Redesigning a minibinder for a glutaminyl-peptide cyclotransferase, change by change

The target is glutaminyl-peptide cyclotransferase from Streptomyces, an enzyme of the family that turns N-terminal glutamine into pyroglutamate; the chain shown may be one domain of it. The binder is a 71-residue minibinder. All structures here are computed, and each effect is a structure prediction model's score for the interface, with no experiment behind it.

Target sequence: MGKRPAVRTALPAPLFGEGITVLGRTLWQLTWRNRTAIERDARTLKELRRVPYPDDGWGVCLDRARHRLVTSDGSSRLTFRDPGSLAKTGEVAVTEGGRPVTELNELECVGAAVYANVLFTDRIVRIDPVTGAVTASIDASGLLRDDELVPGAALNGIAAVPGTHQFLITGKFWPRMFRVTLAPA
Starting binder sequence: MDFRVDIEGDAIDLDFDDEDFEELEDEPGEDDRSNIIWKPIRINLEDDDEEIDILLVVDRPDHHVKIKFLD

Predicted starting complex, target first:
Amino acid sequence: MGKRPAVRTALPAPLFGEGITVLGRTLWQLTWRNRTAIERDARTLKELRRVPYPDDGWGVCLDRARHRLVTSDGSSRLTFRDPGSLAKTGEVAVTEGGRPVTELNELECVGAAVYANVLFTDRIVRIDPVTGAVTASIDASGLLRDDELVPGAALNGIAAVPGTHQFLITGKFWPRMFRVTLAPA
Amino acid sequence: MDFRVDIEGDAIDLDFDDEDFEELEDEPGEDDRSNIIWKPIRINLEDDDEEIDILLVVDRPDHHVKIKFLD
Repeated sequence: MGKRPAVRTALPAPLFGEGITVLGRTLWQLTWRNRTAIERDARTLKELRRVPYPDDGWGVCLDRARHRLVTSDGSSRLTFRDPGSLAKTGEVAVTEGGRPVTELNELECVGAAVYANVLFTDRIVRIDPVTGAVTASIDASGLLRDDELVPGAALNGIAAVPGTHQFLITGKFWPRMFRVTLAPA
Repeated sequence: MDFRVDIEGDAIDLDFDDEDFEELEDEPGEDDRSNIIWKPIRINLEDDDEEIDILLVVDRPDHHVKIKFLD
């Protein structure tokens, strides 16, 4: 395998990027405050089109099992959307033991489940998107040393490593990301 | 908690320097607040080292990073 060069593009002002997800040969980039989502070529990152997105877009992932996008907005709801238009097709309330789980942020769809960062915590929750039930709570605390915890640092960012049971985990203002597995607590 | 994370191998540095943000040929002259970068990283998966592209969304080094893989 040869090394591939980095491919890069910029998001012009006044746009501010939020959730992003890959859809085969394309990707969606949600924007904040601009009520717009940008579809790009996944390899070149060139803009292909823009569609209205009149909602807060925190996280987004592709639910392949159900042929839809799942989005979060910091509430306790996951919103389901058509992958081609981003139009809302449904939603579910996320609960753990009958209580709402709010601050749902970064999302990763894996198999039939959705994983979500819970903003302002070191928790990741695994969610059954059919019922909205949290099926597992995951402790991601302790990855950084105390001297690495700068003001504003927050756990956020999870990606399933293809073909494995591993994840990449990172955070806002983190100096690095970690490859992890889930071990019984 | 049902699970805790268990670190596998070495951590991967997220070192965003001036090269990541200076004078891009892709969209010259833009007044940018964030960048999207496919950045190759090396991950040791089991018995093999593999170079995998991750998508990094970098909104100035002090905001956030999104990690995505190509399909």

The starting design lies along exposed target strands. Its first strand pairs backbone to backbone with Ser137, Asp139, Thr181, Ala183 and Ala185 of the target, while binder Phe3 rests against Ala136, Ile138 and Leu182. Binder strand 4 pairs with target Val7 and Thr9, and binder Phe69 sits among Ala159, Ala160, Val161, Pro162 and Leu168. Lysines on the last binder strand form salt bridges with target Glu106 and Glu108. This design is the first baseline.

Problem: The first variant carries D6M on strand 1, F21S on strand 3 and P40L on strand 4. What do less charge at 6, less bulk at 21 and more flexibility at 40 do?
Solution: Predicted affinity is essentially unchanged, and the baseline stays. Met6 keeps the backbone bond to target Thr181 and adds contact with Ala183. Positions 21 and 40 have only light contacts before and after. Elsewhere, binder Ile36 loses its backbone bond to Thr9, which may offset the hydrophobic gain at Met6.

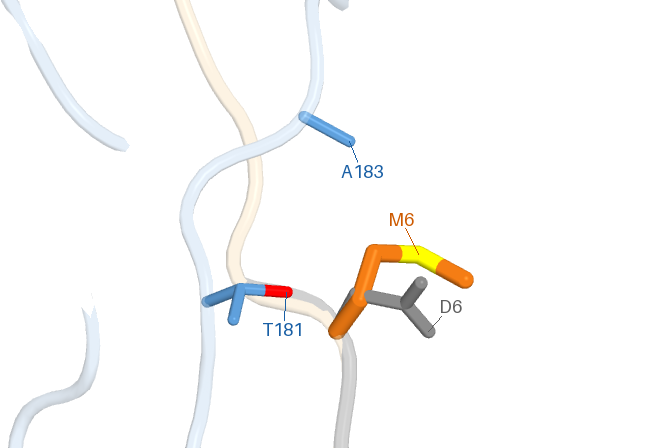
Close-up of D6M, with the old side chain gray, the new one orange and target residues Thr181 and Ala183 blue. These views use one predicted model apiece and draw its polar contacts as dashes; the discussion ignores those that don't recur across predictions.

Problem: Next come F3Y on strand 1, L14Y in the loop after strand 2 and D59Q on strand 5. Do extra polar groups help?
Solution: In silico, this variant performs about as well as the baseline, which is kept. Tyr3 repeats every contact of Phe3. Tyr14 still touches Pro175, Arg176 and Met177 and gains a hydrogen bond to Thr170, but loses its backbone bond to Pro175. Gln59 only grazes Phe16, which Asp59 had touched more firmly. The gain and loss at position 14 plausibly cancel.

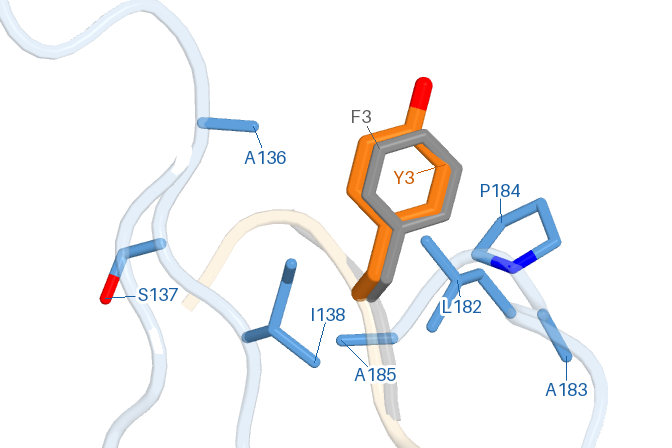
Close-up of F3Y beside target residues Ala136, Ser137, Ile138, Leu182, Ala183, Pro184 and Ala185.

Problem: This variant combines D2E on strand 1, I12V on strand 2 and E22L on strand 3. Does a longer acid at 2 matter, or a trimmed side chain at 12?
Solution: No real change is predicted, so the baseline stands. Glu2 keeps the backbone bond to Ala185 but gives up the bonds to Ser137 and the contact with Ala136. Val12 holds the same backbone bond and side-chain contact with Met177 as Ile12. Position 22 hardly meets the target in either form. The contacts alone don't show why the losses at position 2 cost so little.

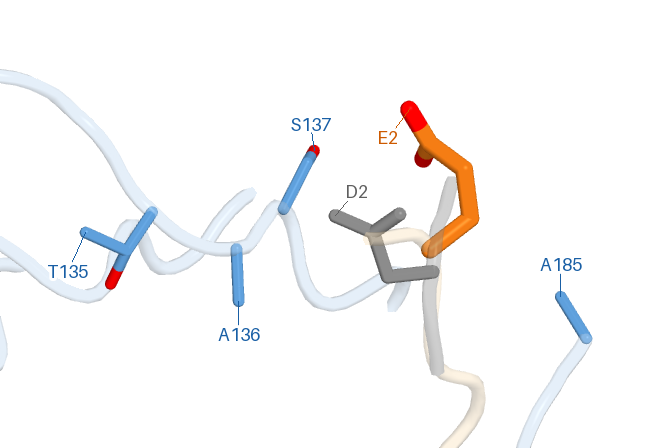
Close-up of D2E beside target residues Thr135, Ala136, Ser137 and Ala185.

Problem: Consider D53W on strand 5 with H63D and I67F on strand 6. Can aromatic bulk replace a salt bridge at 53 and a branched side chain at 67?
Solution: The set is computed to be unfavorable, and the baseline is unchanged. Asp53 had a salt bridge with target Arg4; Trp53 instead rests on Arg4 and Pro5. Asp63 sits against Phe173, where His63 was only nearby. Phe67 gains Gly157 and Ile158 but loses Met177. Losing the charge pairing at 53 may contribute, though the three mutations are not separated.

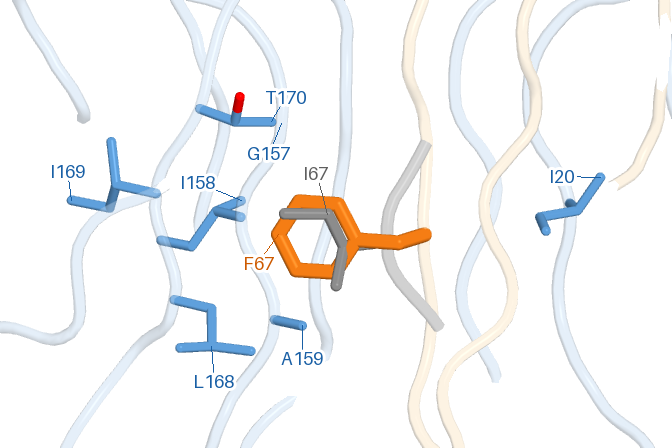
Close-up of I67F beside target residues Ile20, Gly157, Ile158, Ala159, Leu168, Ile169 and Thr170.

Problem: Now A11V on strand 2 is joined by two loop mutations, S34G and E51P. What follows from a slightly larger residue at 11 and altered loops?
Solution: The variant underperforms the baseline in silico and is set aside. Val11 touches Arg176 and Phe178 just as Ala11 did. Gly34 loses the backbone bond that Ser34 made to Leu11, and Pro51 drops a light contact near target Arg4. Glycine's flexibility may loosen the loop at 34, but the set doesn't isolate that effect.

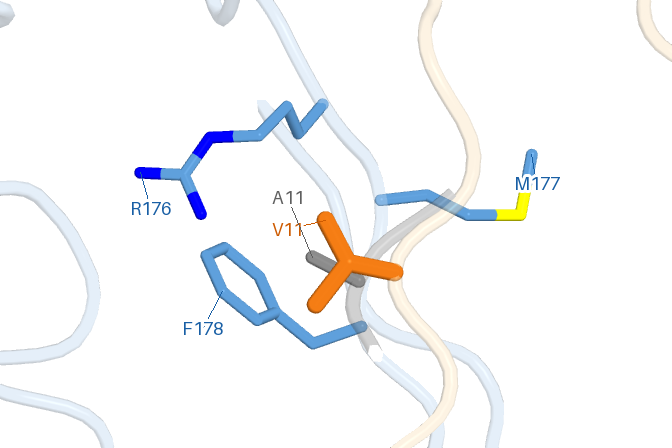
Close-up of A11V beside target residues Arg176, Met177 and Phe178.

Problem: V5I on strand 1, F21L on strand 3 and I54V on strand 5 swap one hydrophobic side chain for another. Does the exact shape matter?
Solution: Predicted affinity barely moves, and the baseline remains. Ile5 still rests against Ala140, Leu143 and Val180, though its backbone bond to Asp139 is gone. Leu21 has no steady contact, and Val54 loses the touch on Met177 that Ile54 made. The shorter valine may simply not reach Met177.

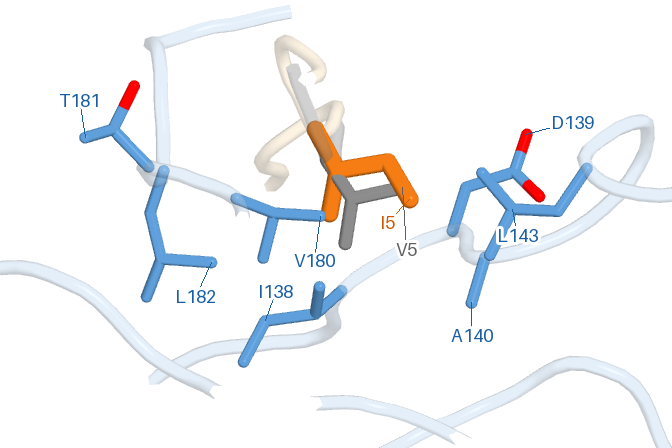
Close-up of V5I beside target residues Ile138, Asp139, Ala140, Leu143, Val180, Thr181 and Leu182.

Problem: D2T and D6W on strand 1 are tried with A11Y on strand 2. Can this edge of the binder take two large aromatic residues?
Solution: This combination is predicted to impair binding, so the baseline stays. The binder shifts on the target. Trp6 now lies against Arg176 and Phe178 and pairs with Met177 and Arg179 instead of Thr181. Thr2 and Tyr11 lose their contacts, and Phe3 leaves Ala136 and Ile138. The added bulk may be what forces the shift.

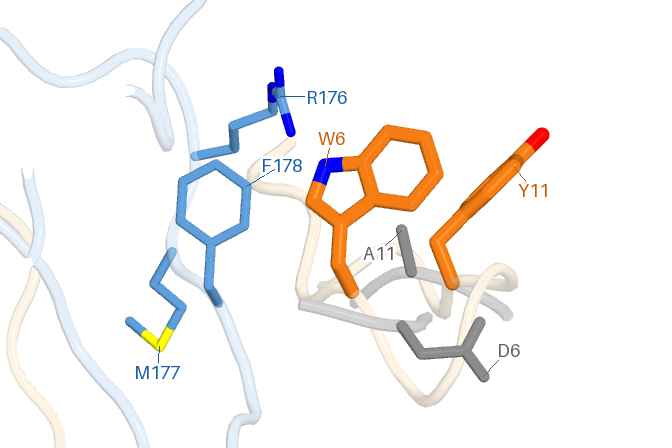
Close-up of D6W and A11Y, the old binder laid onto the new pose, beside target residues Arg176, Met177 and Phe178.

Problem: D6E on strand 1 comes with I52F and D59N, both on strand 5. What do a longer acid, an aromatic ring and a lost charge do?
Solution: The variant outperforms the baseline in silico, and all three mutations are carried forward. Glu6 keeps the backbone bond to Thr181 and reaches Ala183. Phe52 meets Val161 and Pro162, where Ile52 had no steady contact. Asn59 gives up the contact with Phe16. Phe52's new hydrophobic contact is a plausible source of gain, but the credit can't be divided.

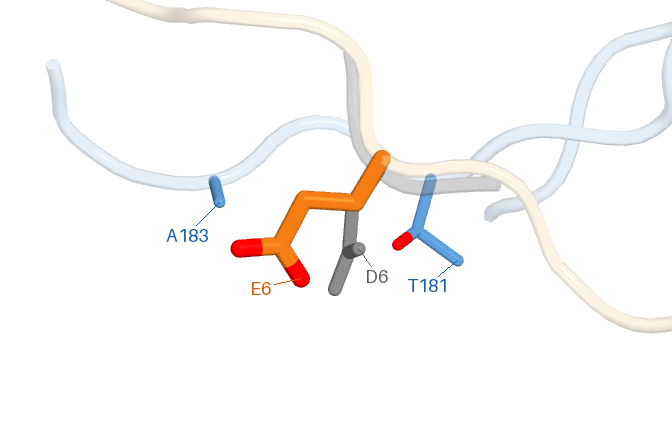
Close-up of D6E beside target residues Thr181 and Ala183.

Problem: On the new baseline, F3P on strand 1 is combined with L56N and N59E on strand 5. Can the first strand tolerate a proline?
Solution: Predicted affinity decreases sharply, and the baseline is kept. Phe3 had paired with Ser137 and Asp139 and rested against Ala136, Ile138, Leu182 and Ala183; Leu56 had touched Met177. The model no longer places the binder reliably, so there are no new contacts to read. Proline tends to disrupt strand pairing, which may be part of the cause.

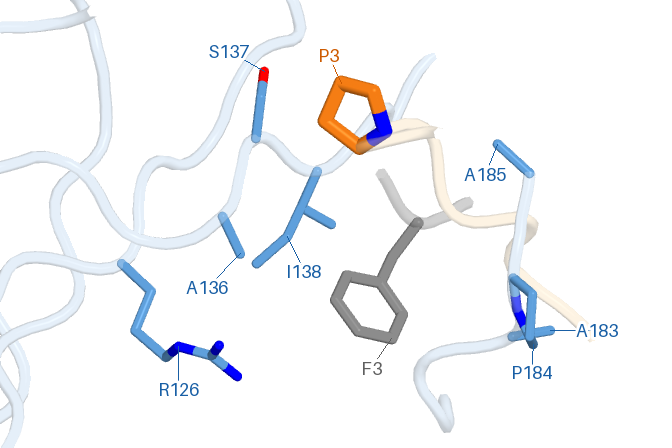
Close-up of F3P, laid onto the earlier design's pose, beside target residues Arg126, Ala136, Ser137, Ile138, Ala183, Pro184 and Ala185.

Problem: D2N on strand 1 is paired with L14F and L45F, both in loops. What do a neutral residue at 2 and two aromatic rings bring?
Solution: The set is computed to be favorable, and its three mutations join the baseline. Asn2 keeps only the backbone bond to Ala185, while neighboring Met1 now pairs with Thr135 and Ser137. Phe14 holds the contacts of Leu14 and adds Thr170; Phe45 keeps Val161 and Leu168 and adds Arg179. The larger rings probably cover more surface, though no mutation is tested alone.

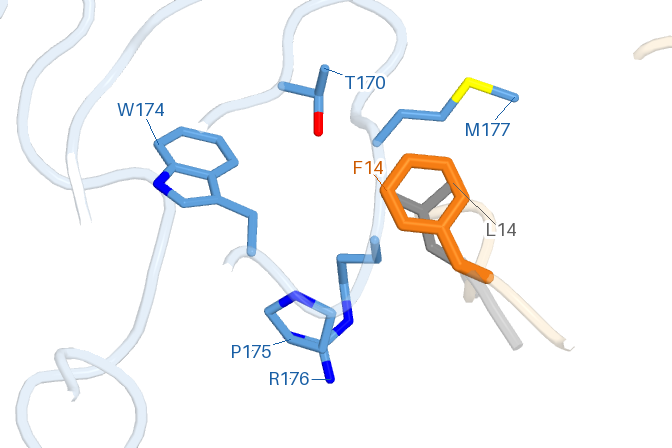
Close-up of L14F beside target residues Thr170, Trp174, Pro175, Arg176 and Met177.

Problem: P40L on strand 4, D53P on strand 5 and K68E on strand 6 are made together. What happens when a lysine facing an acid becomes an acid?
Solution: Binding is predicted to be strongly impaired, and the baseline holds. The binder adopts a different pose, with Leu40 among Ile158, Ala159, Leu168, Thr170 and Met177. Pro53 loses the salt bridge to Arg43, and Glu68 loses the one Lys68 made with Glu106. Like charges repel, so Glu68 probably suits this spot poorly.

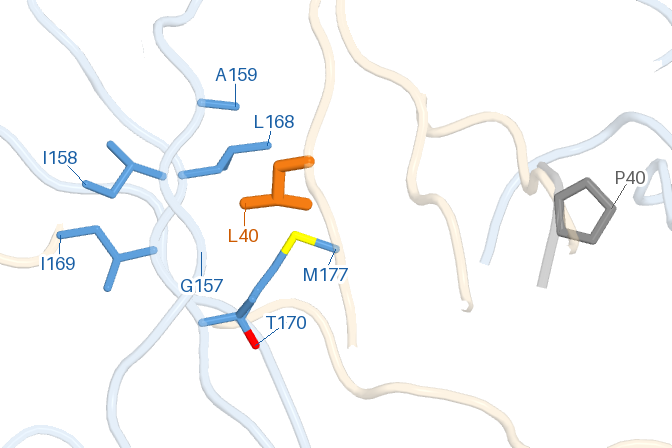
Close-up of P40L, the old binder laid onto the new pose, beside target residues Gly157, Ile158, Ala159, Leu168, Ile169, Thr170 and Met177.

Problem: F3Y returns on strand 1, now with P40I on strand 4 and F69V on strand 6. How much does the ring at 69 matter?
Solution: The variant falls far below the baseline in silico and is dropped. Tyr3 again matches Phe3 contact for contact. Ile40 moves from Arg4 to Arg43. Phe69 had touched Ala159, Ala160, Val161, Pro162 and Leu168, and Val69 keeps only Pro162. Valine is probably too small to fill that hydrophobic patch.

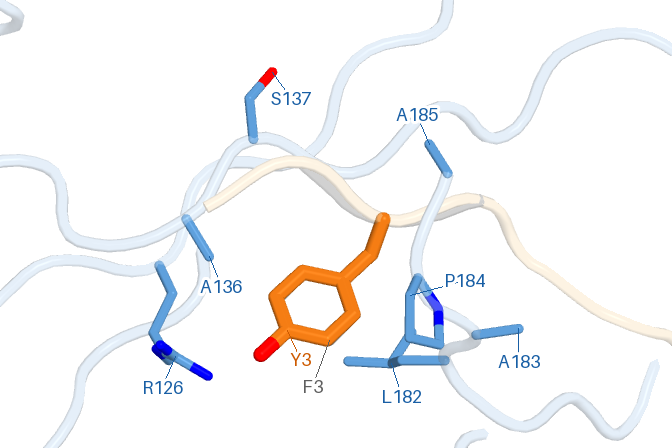
Close-up of F3Y beside target residues Arg126, Ala136, Ser137, Leu182, Ala183, Pro184 and Ala185.

Problem: E8F sits just after strand 1, N59T on strand 5 and K66N on strand 6. Can positions 8 and 66 do without their charges?
Solution: The answer is computed to be unfavorable, and the baseline stays. Phe8 gains Gln166 and keeps its backbone bond to Arg179, but loses the hydrogen bond Glu8 made to Thr181. Asn66 no longer rests against Glu18 and Ile20. Position 59 has no steady contact either way. Losing a positive charge near Glu18 may hurt.

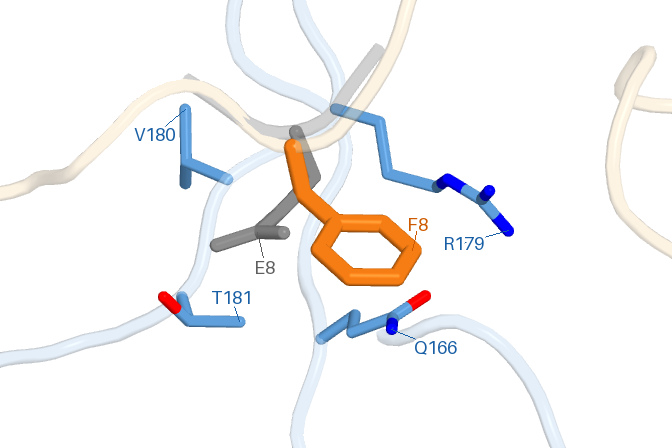
Close-up of E8F beside target residues Gln166, Arg179, Val180 and Thr181.

Problem: D18L, E46Y and D47E all fall in binder loops at the margin of the interface. Do such positions matter?
Solution: Predicted affinity drops by a large margin, leaving the baseline as it was. None of the three new residues has a steady target contact, and the old ones had at most a light touch, Asp18 near Arg8 and Glu46 near Arg179. Elsewhere, His64 loses Asn156 and Asp53 loses its contact with Arg43. These contacts don't explain so large a fall.

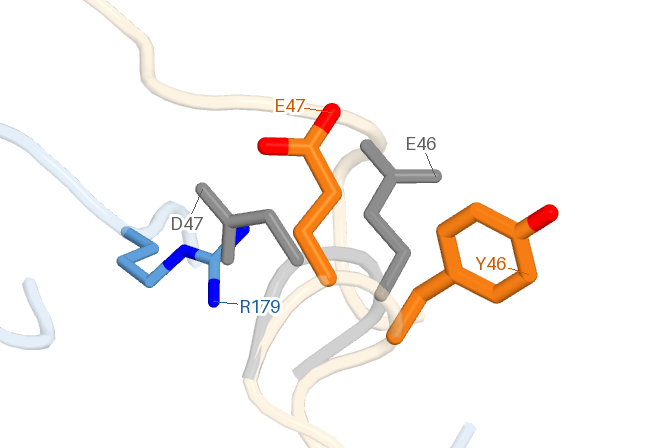
Close-up of E46Y and D47E beside target residue Arg179.

Problem: F45W and D47E in a loop are combined with H63W on strand 6. Is a still larger ring at 45 better?
Solution: The set is predicted to impair binding severely, and the baseline is retained. Trp45 keeps Leu168 and Arg179 but loses Val161. Trp63 touches Phe173 as His63 did, and position 47 touches nothing. Binder Trp38 also loses Ile20, Leu27 and Gln29. Trp45 may be too large for its site, but the set leaves this open.

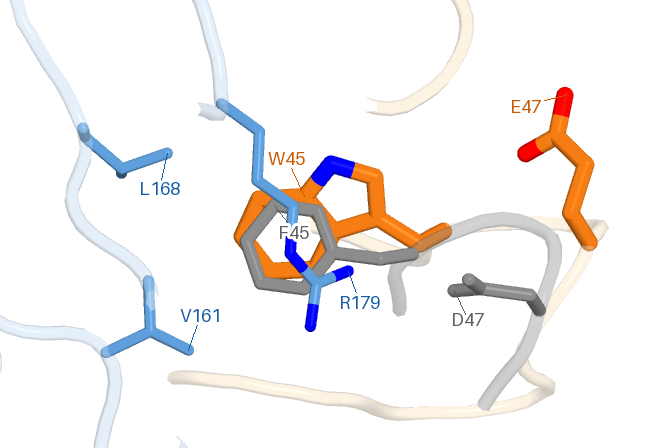
Close-up of F45W and D47E beside target residues Val161, Leu168 and Arg179.

Problem: I12L on strand 2, D20S in a loop and F69V on strand 6 form the next set. Can a gain at 12 coexist with a smaller residue at 69?
Solution: The variant underperforms in silico, and the baseline is unchanged. Leu12 keeps its Met177 contacts and adds Leu168. Ser20, like Asp20, only skims the target. Val69 retains Ala159, Pro162 and Leu168 but misses Ala160 and Val161. The smaller side chain at 69 again covers less hydrophobic surface, a likely but unisolated cause.

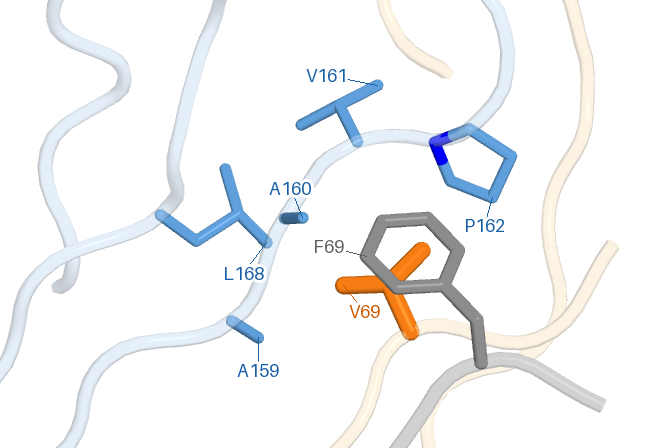
Close-up of F69V beside target residues Ala159, Ala160, Val161, Pro162 and Leu168.

Problem: R4I and V5I on strand 1 are made with F45Y in the loop. Do more hydrophobic bulk on the strand and a hydroxyl at 45 help?
Solution: Predicted affinity decreases, and the baseline is kept. Ile4 holds its backbone bond to Ala183 and adds side-chain contact there and with Ala185. Ile5 loses the backbone bond to Asp139, as it did earlier without a clear penalty. Tyr45 trades Leu168 for Thr164. The polar hydroxyl may suit the hydrophobic surface by Leu168 poorly.

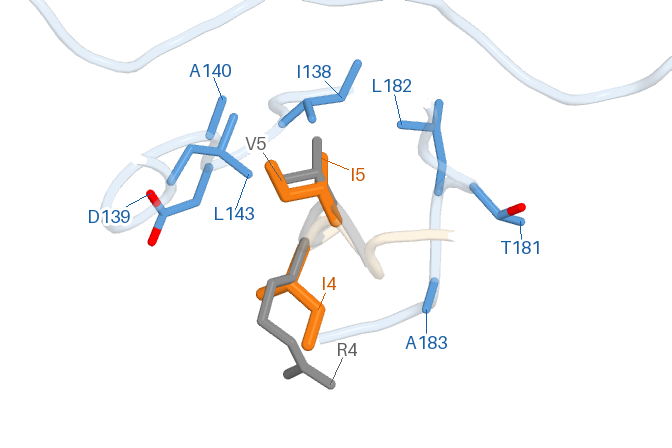
Close-up of V5I and R4I beside target residues Ile138, Asp139, Ala140, Leu143, Thr181, Leu182 and Ala183.

The best design overall is therefore the baseline that gained D2N, L14F and L45F on top of D6E, I52F and D59N. It is predicted to outperform the starting design by a large margin, with a confidently modelled interface.

Final binder sequence: MNFRVEIEGDAIDFDFDDEDFEELEDEPGEDDRSNIIWKPIRINFEDDDEEFDILLVVNRPDHHVKIKFLD

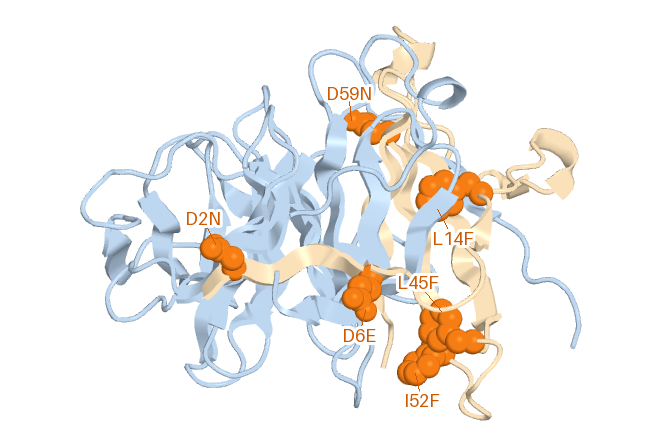
The whole final complex, target pale blue and binder pale orange, with the side chains that differ from the start as orange spheres.

What does this target want from a binder? The predictions favor a first strand that pairs with the target's exposed edges around Ser137, Asp139, Thr181 and Ala183. Position 3 suits an aromatic residue: Phe and Tyr make the same contacts, while the set with proline there fails badly. At position 6, Glu belongs to a favorable set, Met to a neutral one and Trp to an unfavorable one.

Around Val161, Pro162 and Leu168, hydrophobic rings look useful. Phe69 is best kept, since both sets with Val lose contacts and score worse. Phe45 is in the best design, while the sets with Trp or Tyr there do worse. Phe52 and Phe14 also came in with favorable sets, though neither was tested alone.

Near the acidic residues Glu18 and Glu106, Lys66 and Lys68 are sensible to keep, and Asp53 can pair with Arg43. The predictions advise against proline in pairing strands, acids facing Glu106, and bulk at position 11. They also urge caution in loops that barely meet the target, where changes accompanied large losses that the contacts leave unexplained.